User: The target is the molybdopterin synthase sulfur carrier subunit from Coprothermobacter.

Target sequence: MLVNVLYFGHLREATSKEKETLEVSSEATLGTLIELLEQKYGPEYRRAMDAIRGLRILIDGRDSSILGGTDASLKEGCTVVFLPPIAGG

Starting nanobody, numbered sequentially: QVQLVESGGGLVQAGGSLRLSCAASGRTSSLFRMGWFRQAPGKEREFVAAIGLHAGVPYYADSVKGRFTISRDNAKNTVYLQMNSLKPEDTAVYYCAARSWPPGGGLTEEGFDYWGQGTQVTVSS

Backbone model:
């Protein structure tokens, strides 16, 4: 299945992209996607993920933490957003 | 909490093989990555290998690449380290480690949340 990924902040630098479409297995979870991205982009991606304090990962606008976290299922054509916190103060 | 229990350590001659197992129990559904570290007497604990629990992506330290193979059995919440062509320099206490959600973290001690008590591997010349 195809999934869309949106990058913000340091992840744009780590991937050199604002967005991309990836093909993953029909049984892929959010954890699957993250592992494949770590493999694709290597240590720079992992460092960027570590630098984002309070990272939220949204699946079609919903917080992945309420969808099962790493076990959250992905759907054909869904959009996964790696959203760093917005400084509010 | 997550508990990690290692097994399979022992004494082996150089050139031999051992297979380590690490069984996870407790709240294992949040685990993202599992792996192995080792510590020889008088040395710092060092990364050996890790594997992702969702896609099975493996990582190896340069010193073990080509000789060690990490694998997983998600149904048993268990990871294995097949250690081939063992050398005296591989002698150490081997520790299982696990990283839970959220993702990220380096392949360093700080990147892992849970640790086993260790199993001794001794390679004689």
């Amino acid at each position: 299945m195809l999934v869309n990924v949106l990058y913000f902040g340091h992840l744009r630098e780590a991937t050199s992209k604002e967005k991309e479409t990836l093909e993953v297995s029909s049984e892929a979870t959010l954890g699957t996607l993250i592992e494949l991205l770590e493999q694709k982009y290597g240590p720079e991606y992992r460092r960027a993920m570590d630098a984002i304090r309070g990272l939220r990962i949204l699946i079609d606008g919903r917080d992945s933490s309420i969808l099962g976290g790493t076990d959250a299922s992905l759907k054909e054509g869904c959009t996964v957003v790696f959203l760093p916190p917005i400084a509010g103060g | 909490q997550v508990q990690l229990v290692e097994s399979g350590g022992g004494l082996v001659q150089a050139g031999g093989s051992l297979r380590l197992s690490c069984a996870a129990s407790g709240r294992t559904s949040s685990l993202f990555r599992m792996g192995w570290f080792r510590q020889a007497p008088g040395k710092e604990r060092e990364f050996v290998a890790a594997i992702g629990l969702h896609a099975g992506v493996p990582y190896y330290a340069d010193s073990v690449k080509g000789r060690f193979t990490i694998s997983r059995d998600n149904a048993k919440n268990t990871v294995y380290l097949q250690m081939n062509s063992l050398k005296p320099e591989d002698t150490a206490v081997y520790y299982c480690a696990a990283r839970s959600w959220p993702p990220g973290g380096g392949l360093t001690e700080e990147g892992f949340d849970y640790w086993g008590q260790g199993t001794q591997v001794t390679v004689s010349s």

Advisor: All structures and outcomes here are computed predictions, unverified by measurement.

User: Is the binder edit G56F expected to enhance or reduce affinity?

Advisor: It is expected to do neither. This CDR2 position keeps its backbone hydrogen bond to target E35, and the ring adds no contact. Binder V57 loses its own backbone bond to that glutamate. The starting design remains the template.

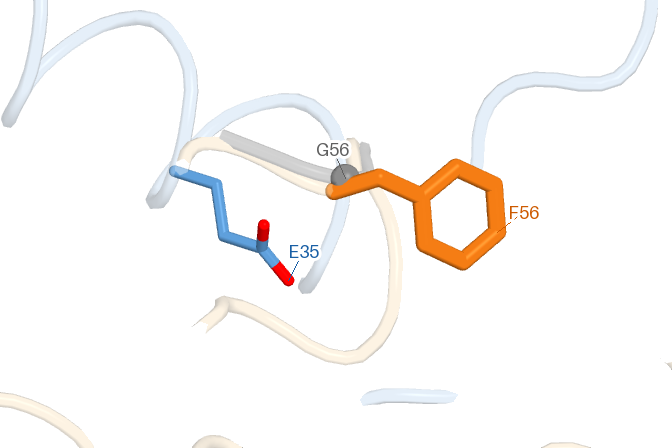
G56F beside target E35, with the old side chain gray, the new one orange and target residues blue. These views use one predicted model apiece and draw its polar contacts as dashes; the description keeps to bonds found in a majority of the models.

User: Do V57N and P103G together improve affinity?

Advisor: Yes, predicted affinity improves greatly, and this mutant becomes the template. In CDR2, N57 keeps valine's contacts and adds hydrogen bonds to target Q39 and the E35 backbone. In CDR3, G103 gives up proline's packing against target I34 and M49, which binder P102 takes over. Either edit could drive the gain.

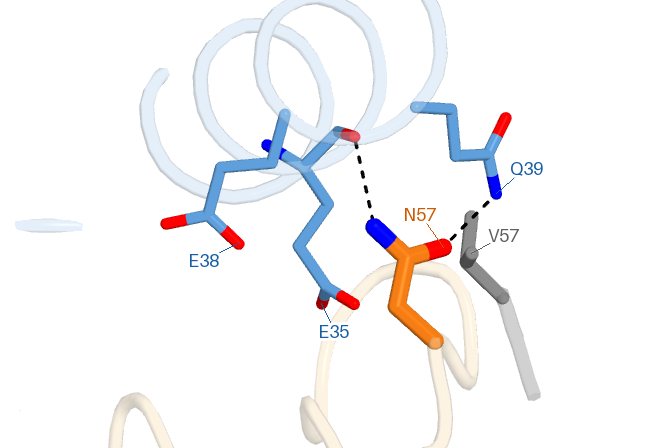
V57N with target E35, E38 and Q39.

User: Evaluate N57I against the template.

Advisor: It probably outperforms the template, and replaces it. Isoleucine loses asparagine's side-chain hydrogen bonds but packs against target L36 as well as E35 and Q39, suggesting that nonpolar bulk suits this helix. Binder R99 also gains a salt bridge to target D50.

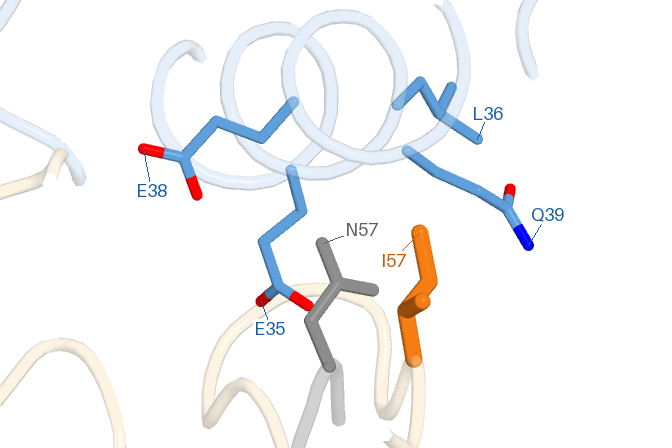
N57I with target E35, L36, E38 and Q39.

User: Should F32H with L107I raise or lower affinity?

Advisor: The pair is expected to lower it sharply. In CDR1, F32 rests against target G31, I34, E35 and E38, whereas the more polar histidine keeps only I34. In CDR3, I107 loses leucine's packing against target R46. Both losses may matter.

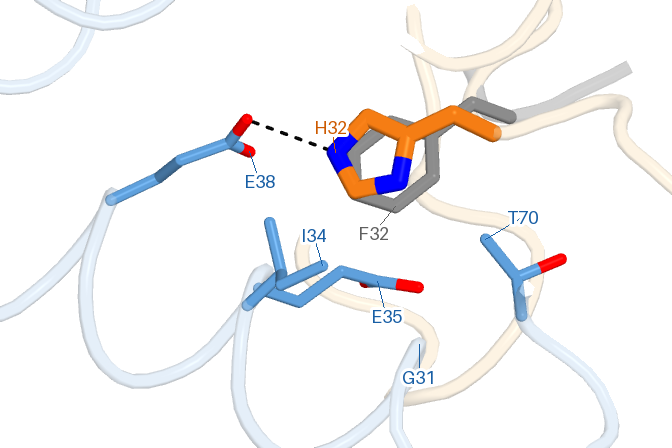
F32H with target G31, I34, E35, E38 and T70.

User: Does Y59G with G106Y strengthen binding?

Advisor: No, predicted affinity drops steeply. Glycine removes the light contacts of CDR2's Y59 with target E35, E38, Q39 and R46. CDR3's new Y106 lies against target R46, but the salt bridge from binder R99 to target D50 disappears.

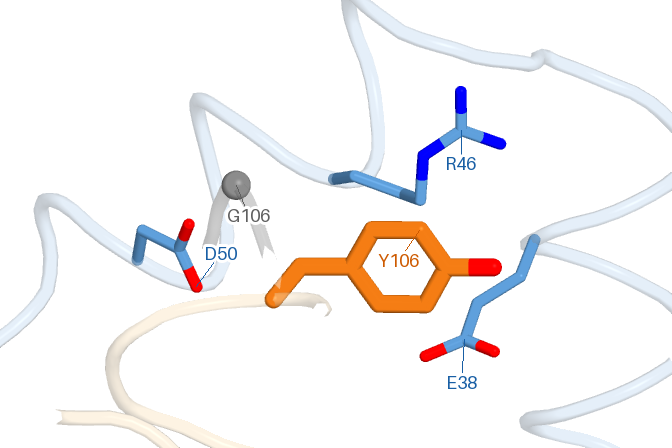
G106Y with target E38, R46 and D50.

User: How does G103M compare with the template?

Advisor: It probably underperforms. Methionine reaches target L55, but glycine's backbone bond to target E38 goes, and binder G105 and L107 lose contacts with target R46. The longer side chain may rearrange the loop.

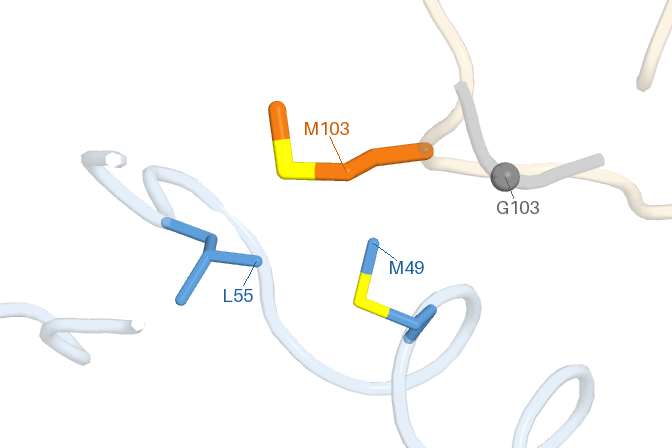
G103M with target M49 and L55.

User: Is G56Y likely to enhance or reduce affinity?

Advisor: It is expected to reduce it. Like phenylalanine earlier, tyrosine keeps the backbone bond to target E35 and adds no contact of its own. Binder G103 loses its bond to target E38, but the contacts don't clearly explain why only this ring carries a cost, and the templates differ.

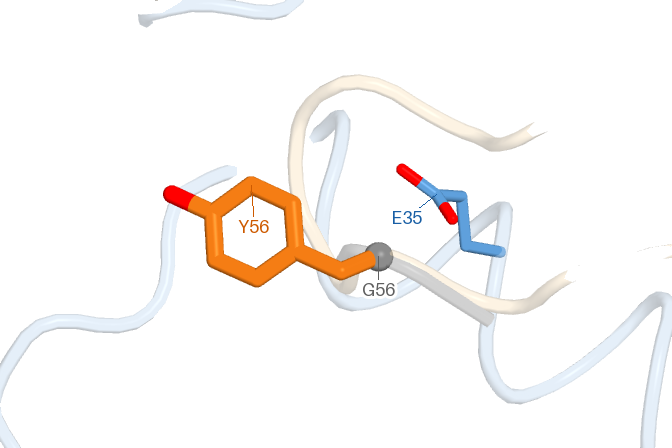
G56Y with target E35.

User: Tell me whether G105P with L107I improves affinity.

Advisor: No, modelled affinity drops. In CDR3, G105 makes backbone hydrogen bonds to target R46 and D50, while proline, rigid and lacking an amide hydrogen, makes neither. Binder I107 only grazes target R46, so either edit could be responsible.

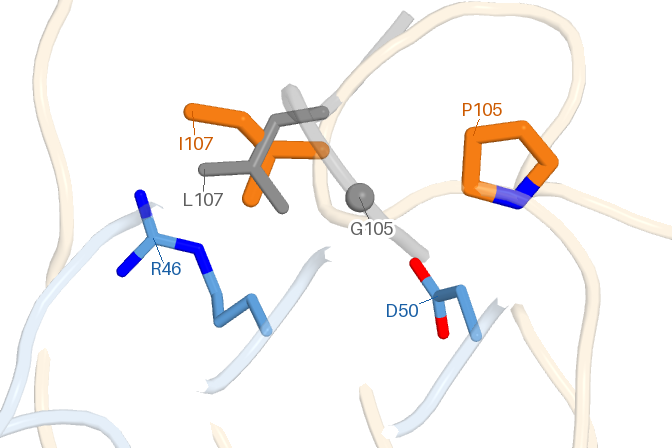
G105P and L107I with target R46 and D50.

User: Weigh Y59R with P102I against the template.

Advisor: This mutant probably falls far short. Binder R59 puts a positive charge near target R46, which may repel it. Binder I102 keeps target I34 and trades M49 for target I57 and T70, while CDR3 loses bonds to target E38 and D50, perhaps because proline helps shape the loop.

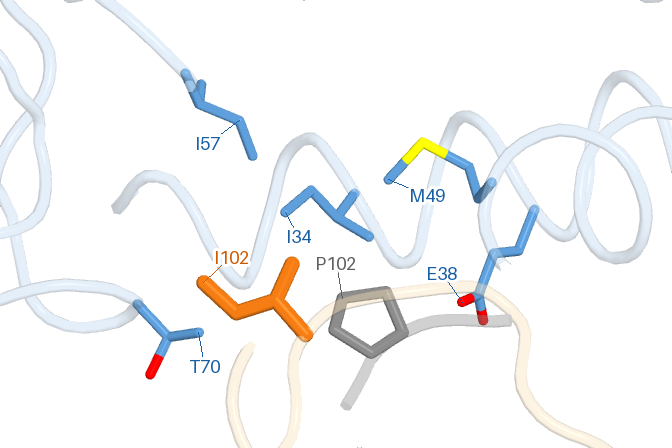
P102I with target I34, E38, M49, I57 and T70.

User: Are G103S and L107F together expected to raise or lower affinity?

Advisor: They are expected to raise it, and both enter the template. Binder S103 loses glycine's bond to target E38, but nestles against target M49 and L55 and hydrogen-bonds to the I52 backbone. Binder F107 packs against target R46 as leucine does, and binder Y59 now engages target E38 and R46. Neither edit can be credited alone.

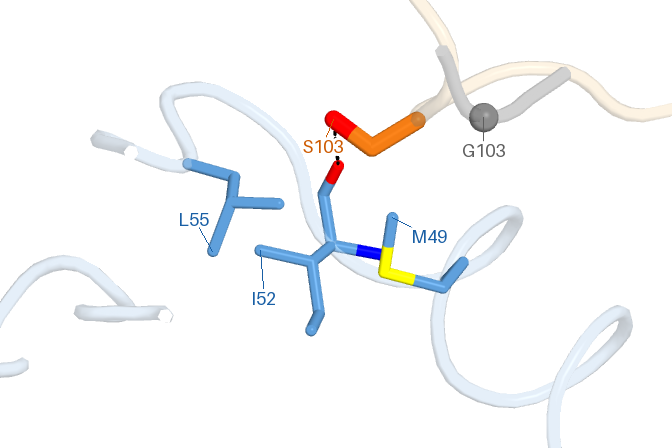
G103S with target M49, I52 and L55.

User: Does R99W with S103Y improve affinity?

Advisor: No, predicted affinity falls sharply. In CDR3, W99 loses arginine's faint contact with target D50. Binder Y103 meets target I34, M49 and L55 but lacks serine's hydrogen bond, and binder G104 loses its backbone bond to target M49. The ring may be too bulky here.

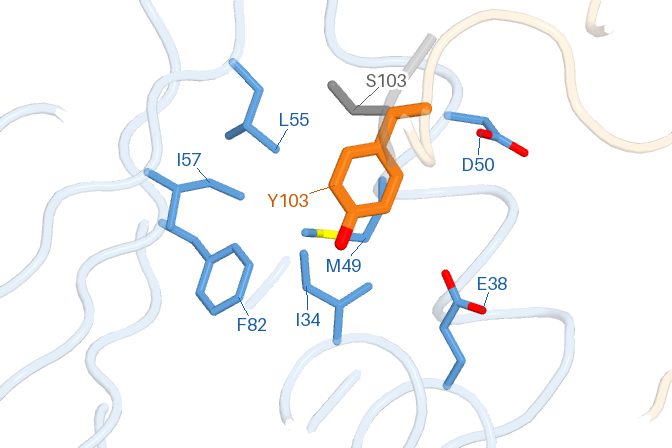
S103Y among target residues including I34, M49 and L55.

User: Assess S30A with P102S against the template.

Advisor: It probably does much worse. In CDR1, A30 loses only a glancing contact with target T70. Binder S102 gives up proline's packing against target I34, M49 and T70, and neighbouring S103 loses its packing too. Leaving this largely nonpolar patch is a plausible cause.

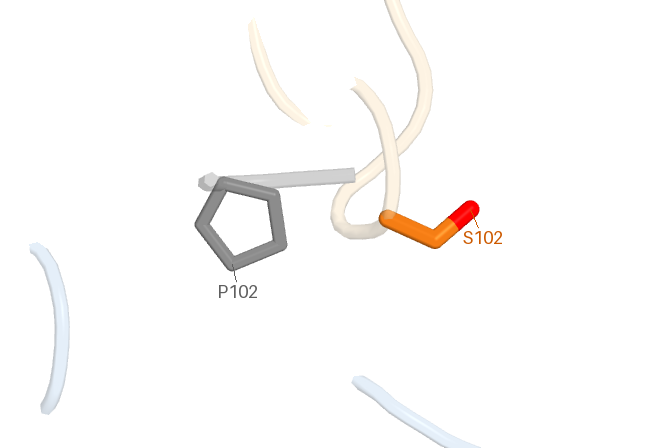
P102S, with no target residue close enough to draw.

User: Would G106L with F107W enhance or reduce affinity?

Advisor: A large reduction is expected. Binder L106 gains packing against target R47, and W107 stays against target R46. However, binder Y59 loses its hold on target E38 and R46, and binder P102 leaves target M49. The added bulk may displace more useful contacts.

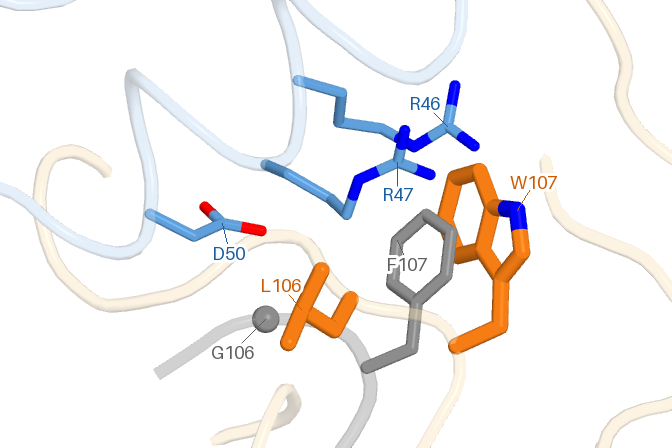
G106L and F107W with target R46, R47 and D50.

User: Does Y59K alone strengthen binding?

Advisor: No, predicted binding is far weaker. Tyrosine hydrogen-bonds to target E38 and lies against target R46, whereas lysine finds no stable partner. Binder P102 also loses its packing. A neutral ring with a hydroxyl seems to suit this oppositely charged pair better than a flexible cation.

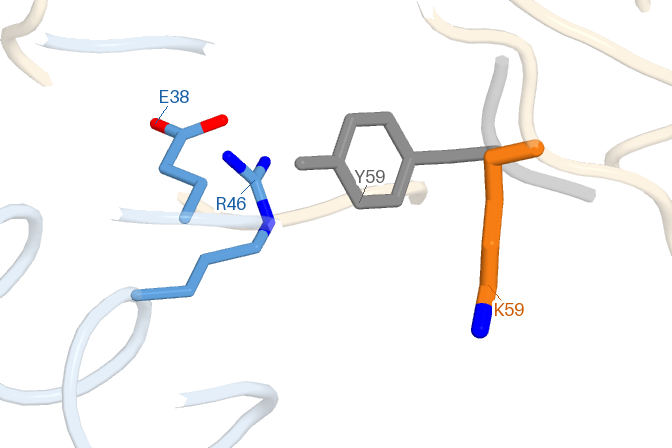
Y59K with target E38 and R46.

User: How does H54S with Y59R fare against the template?

Advisor: It probably underperforms. In CDR2, S54 keeps contact with target G31, T32 and E35 but loses histidine's hydrogen bond to target T29 and its packing against D71. Binder R59 again replaces tyrosine's contacts with a like charge near target R46.

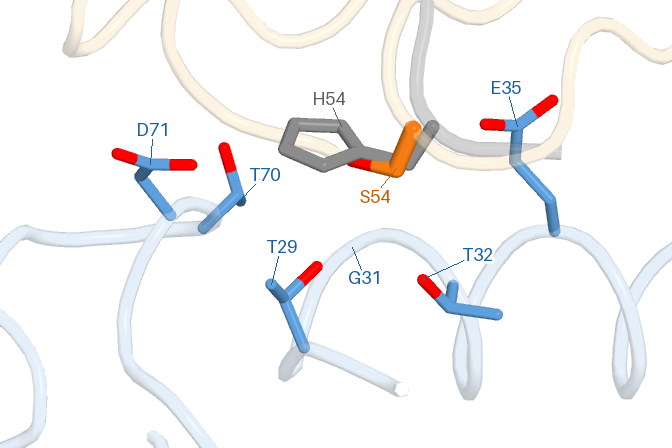
H54S with target T29, G31, T32, E35, T70 and D71.

User: Is R33Y with S103R expected to help or hurt affinity?

Advisor: It is expected to hurt it badly. In CDR1, the salt bridge from R33 to target E38 becomes a hydrogen bond without charge pairing. Binder R103 merely brushes target D50, losing serine's contacts with target M49, I52 and L55, likely poor surroundings for a long, charged side chain.

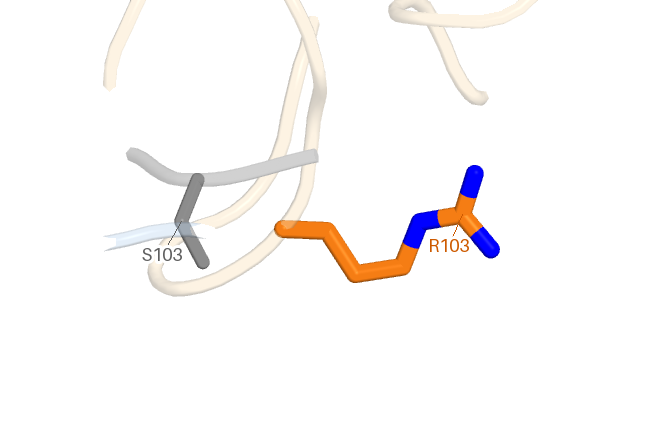
S103R, with no target residue near enough to show.

User: Do S29G and F32H improve affinity?

Advisor: No, computed affinity drops heavily. Binder position 29 skims target D71 either way, while binder H32 keeps target I34 and T70 but loses G31 and E35. Both mutants containing F32H shed helix packing, which implicates histidine without isolating it.

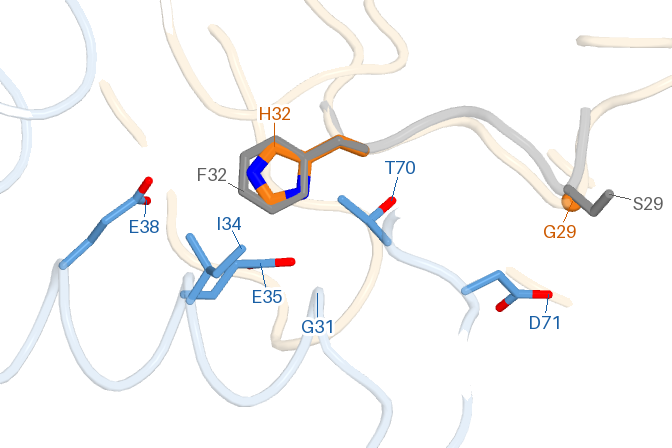
S29G and F32H with target G31, I34, E35, E38, T70 and D71.

User: Evaluate F32L with A55N against the template.

Advisor: It probably performs far worse. In the template, F32 covers target G31, I34, E35 and T70, and CDR2's A55 packs and bonds with target E35. The mutant cannot be placed reliably on the target, so its contacts offer no explanation.

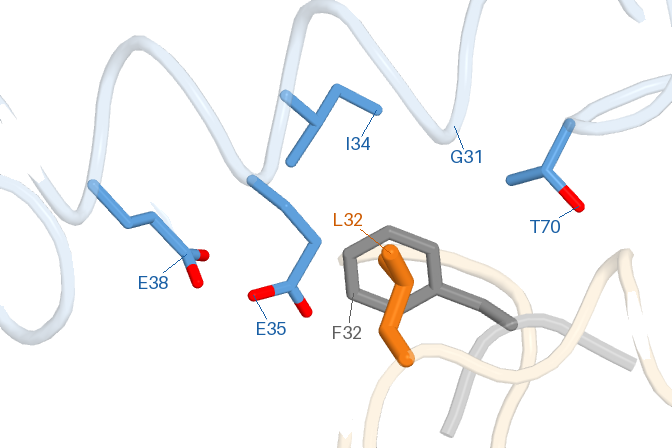
F32L with target G31, I34, E35, E38 and T70.

User: Should G52K with R99I raise or lower affinity?

Advisor: It is expected to lower it greatly. Binder G52, in CDR2, and R99 lightly touch target E35 and D50, respectively. Lysine might crowd CDR2, but the mutant's position on the target is too uncertain to tell.

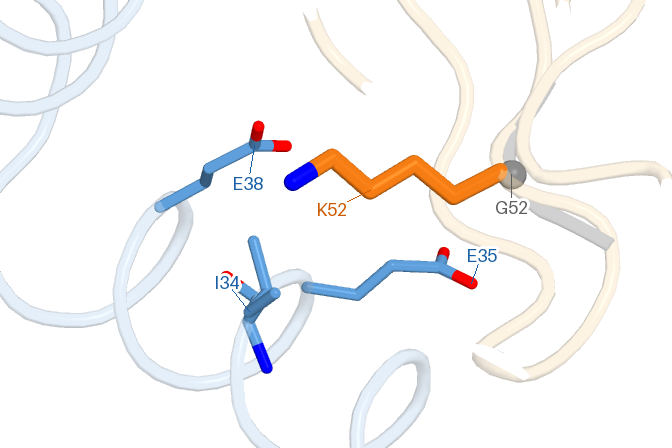
G52K laid onto the template's pose, with target I34, E35 and E38.

User: Which design comes out best overall?

Advisor: The template carrying V57I, P103S and L107F relative to the start, which it is predicted to outperform by a wide margin.

Its sequence: QVQLVESGGGLVQAGGSLRLSCAASGRTSSLFRMGWFRQAPGKEREFVAAIGLHAGIPYYADSVKGRFTISRDNAKNTVYLQMNSLKPEDTAVYYCAARSWPSGGGFTEEGFDYWGQGTQVTVSS

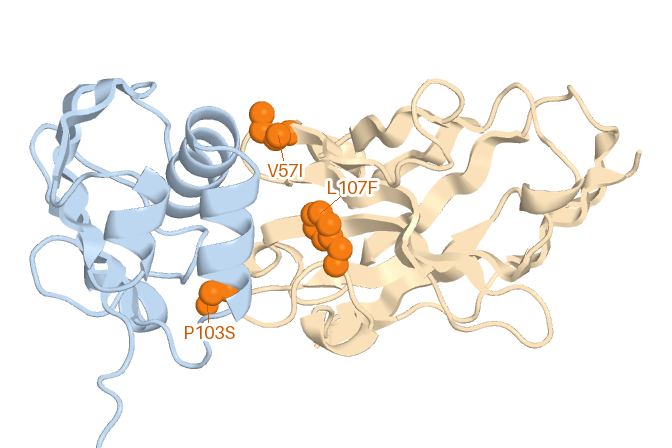
The final complex, with the target pale blue, the binder pale orange and side chains that differ from the start as orange spheres.

User: What does this target want from a binder?

Advisor: Along the target helix, the predictions favor backbone hydrogen bonds from binder residues 53 to 57 to target E35, with isoleucine at 57. They also favor keeping binder F32 for aromatic packing, H54 for its bond to target T29, R33 for its salt bridge to target E38, and Y59 to span target E38 and R46.

In CDR3, they favor W101 and P102 against the largely nonpolar patch of target I34, M49, I57 and T70. Next come a small hydrogen-bonding serine at binder 103, glycines at 104 and 105 that bond to the target backbone around D50, and phenylalanine at 107 against target R46.

They disfavor positive charge at binder 59, replacing F32 or P102, and large side chains at 103 or 106, though much of this evidence comes from paired edits.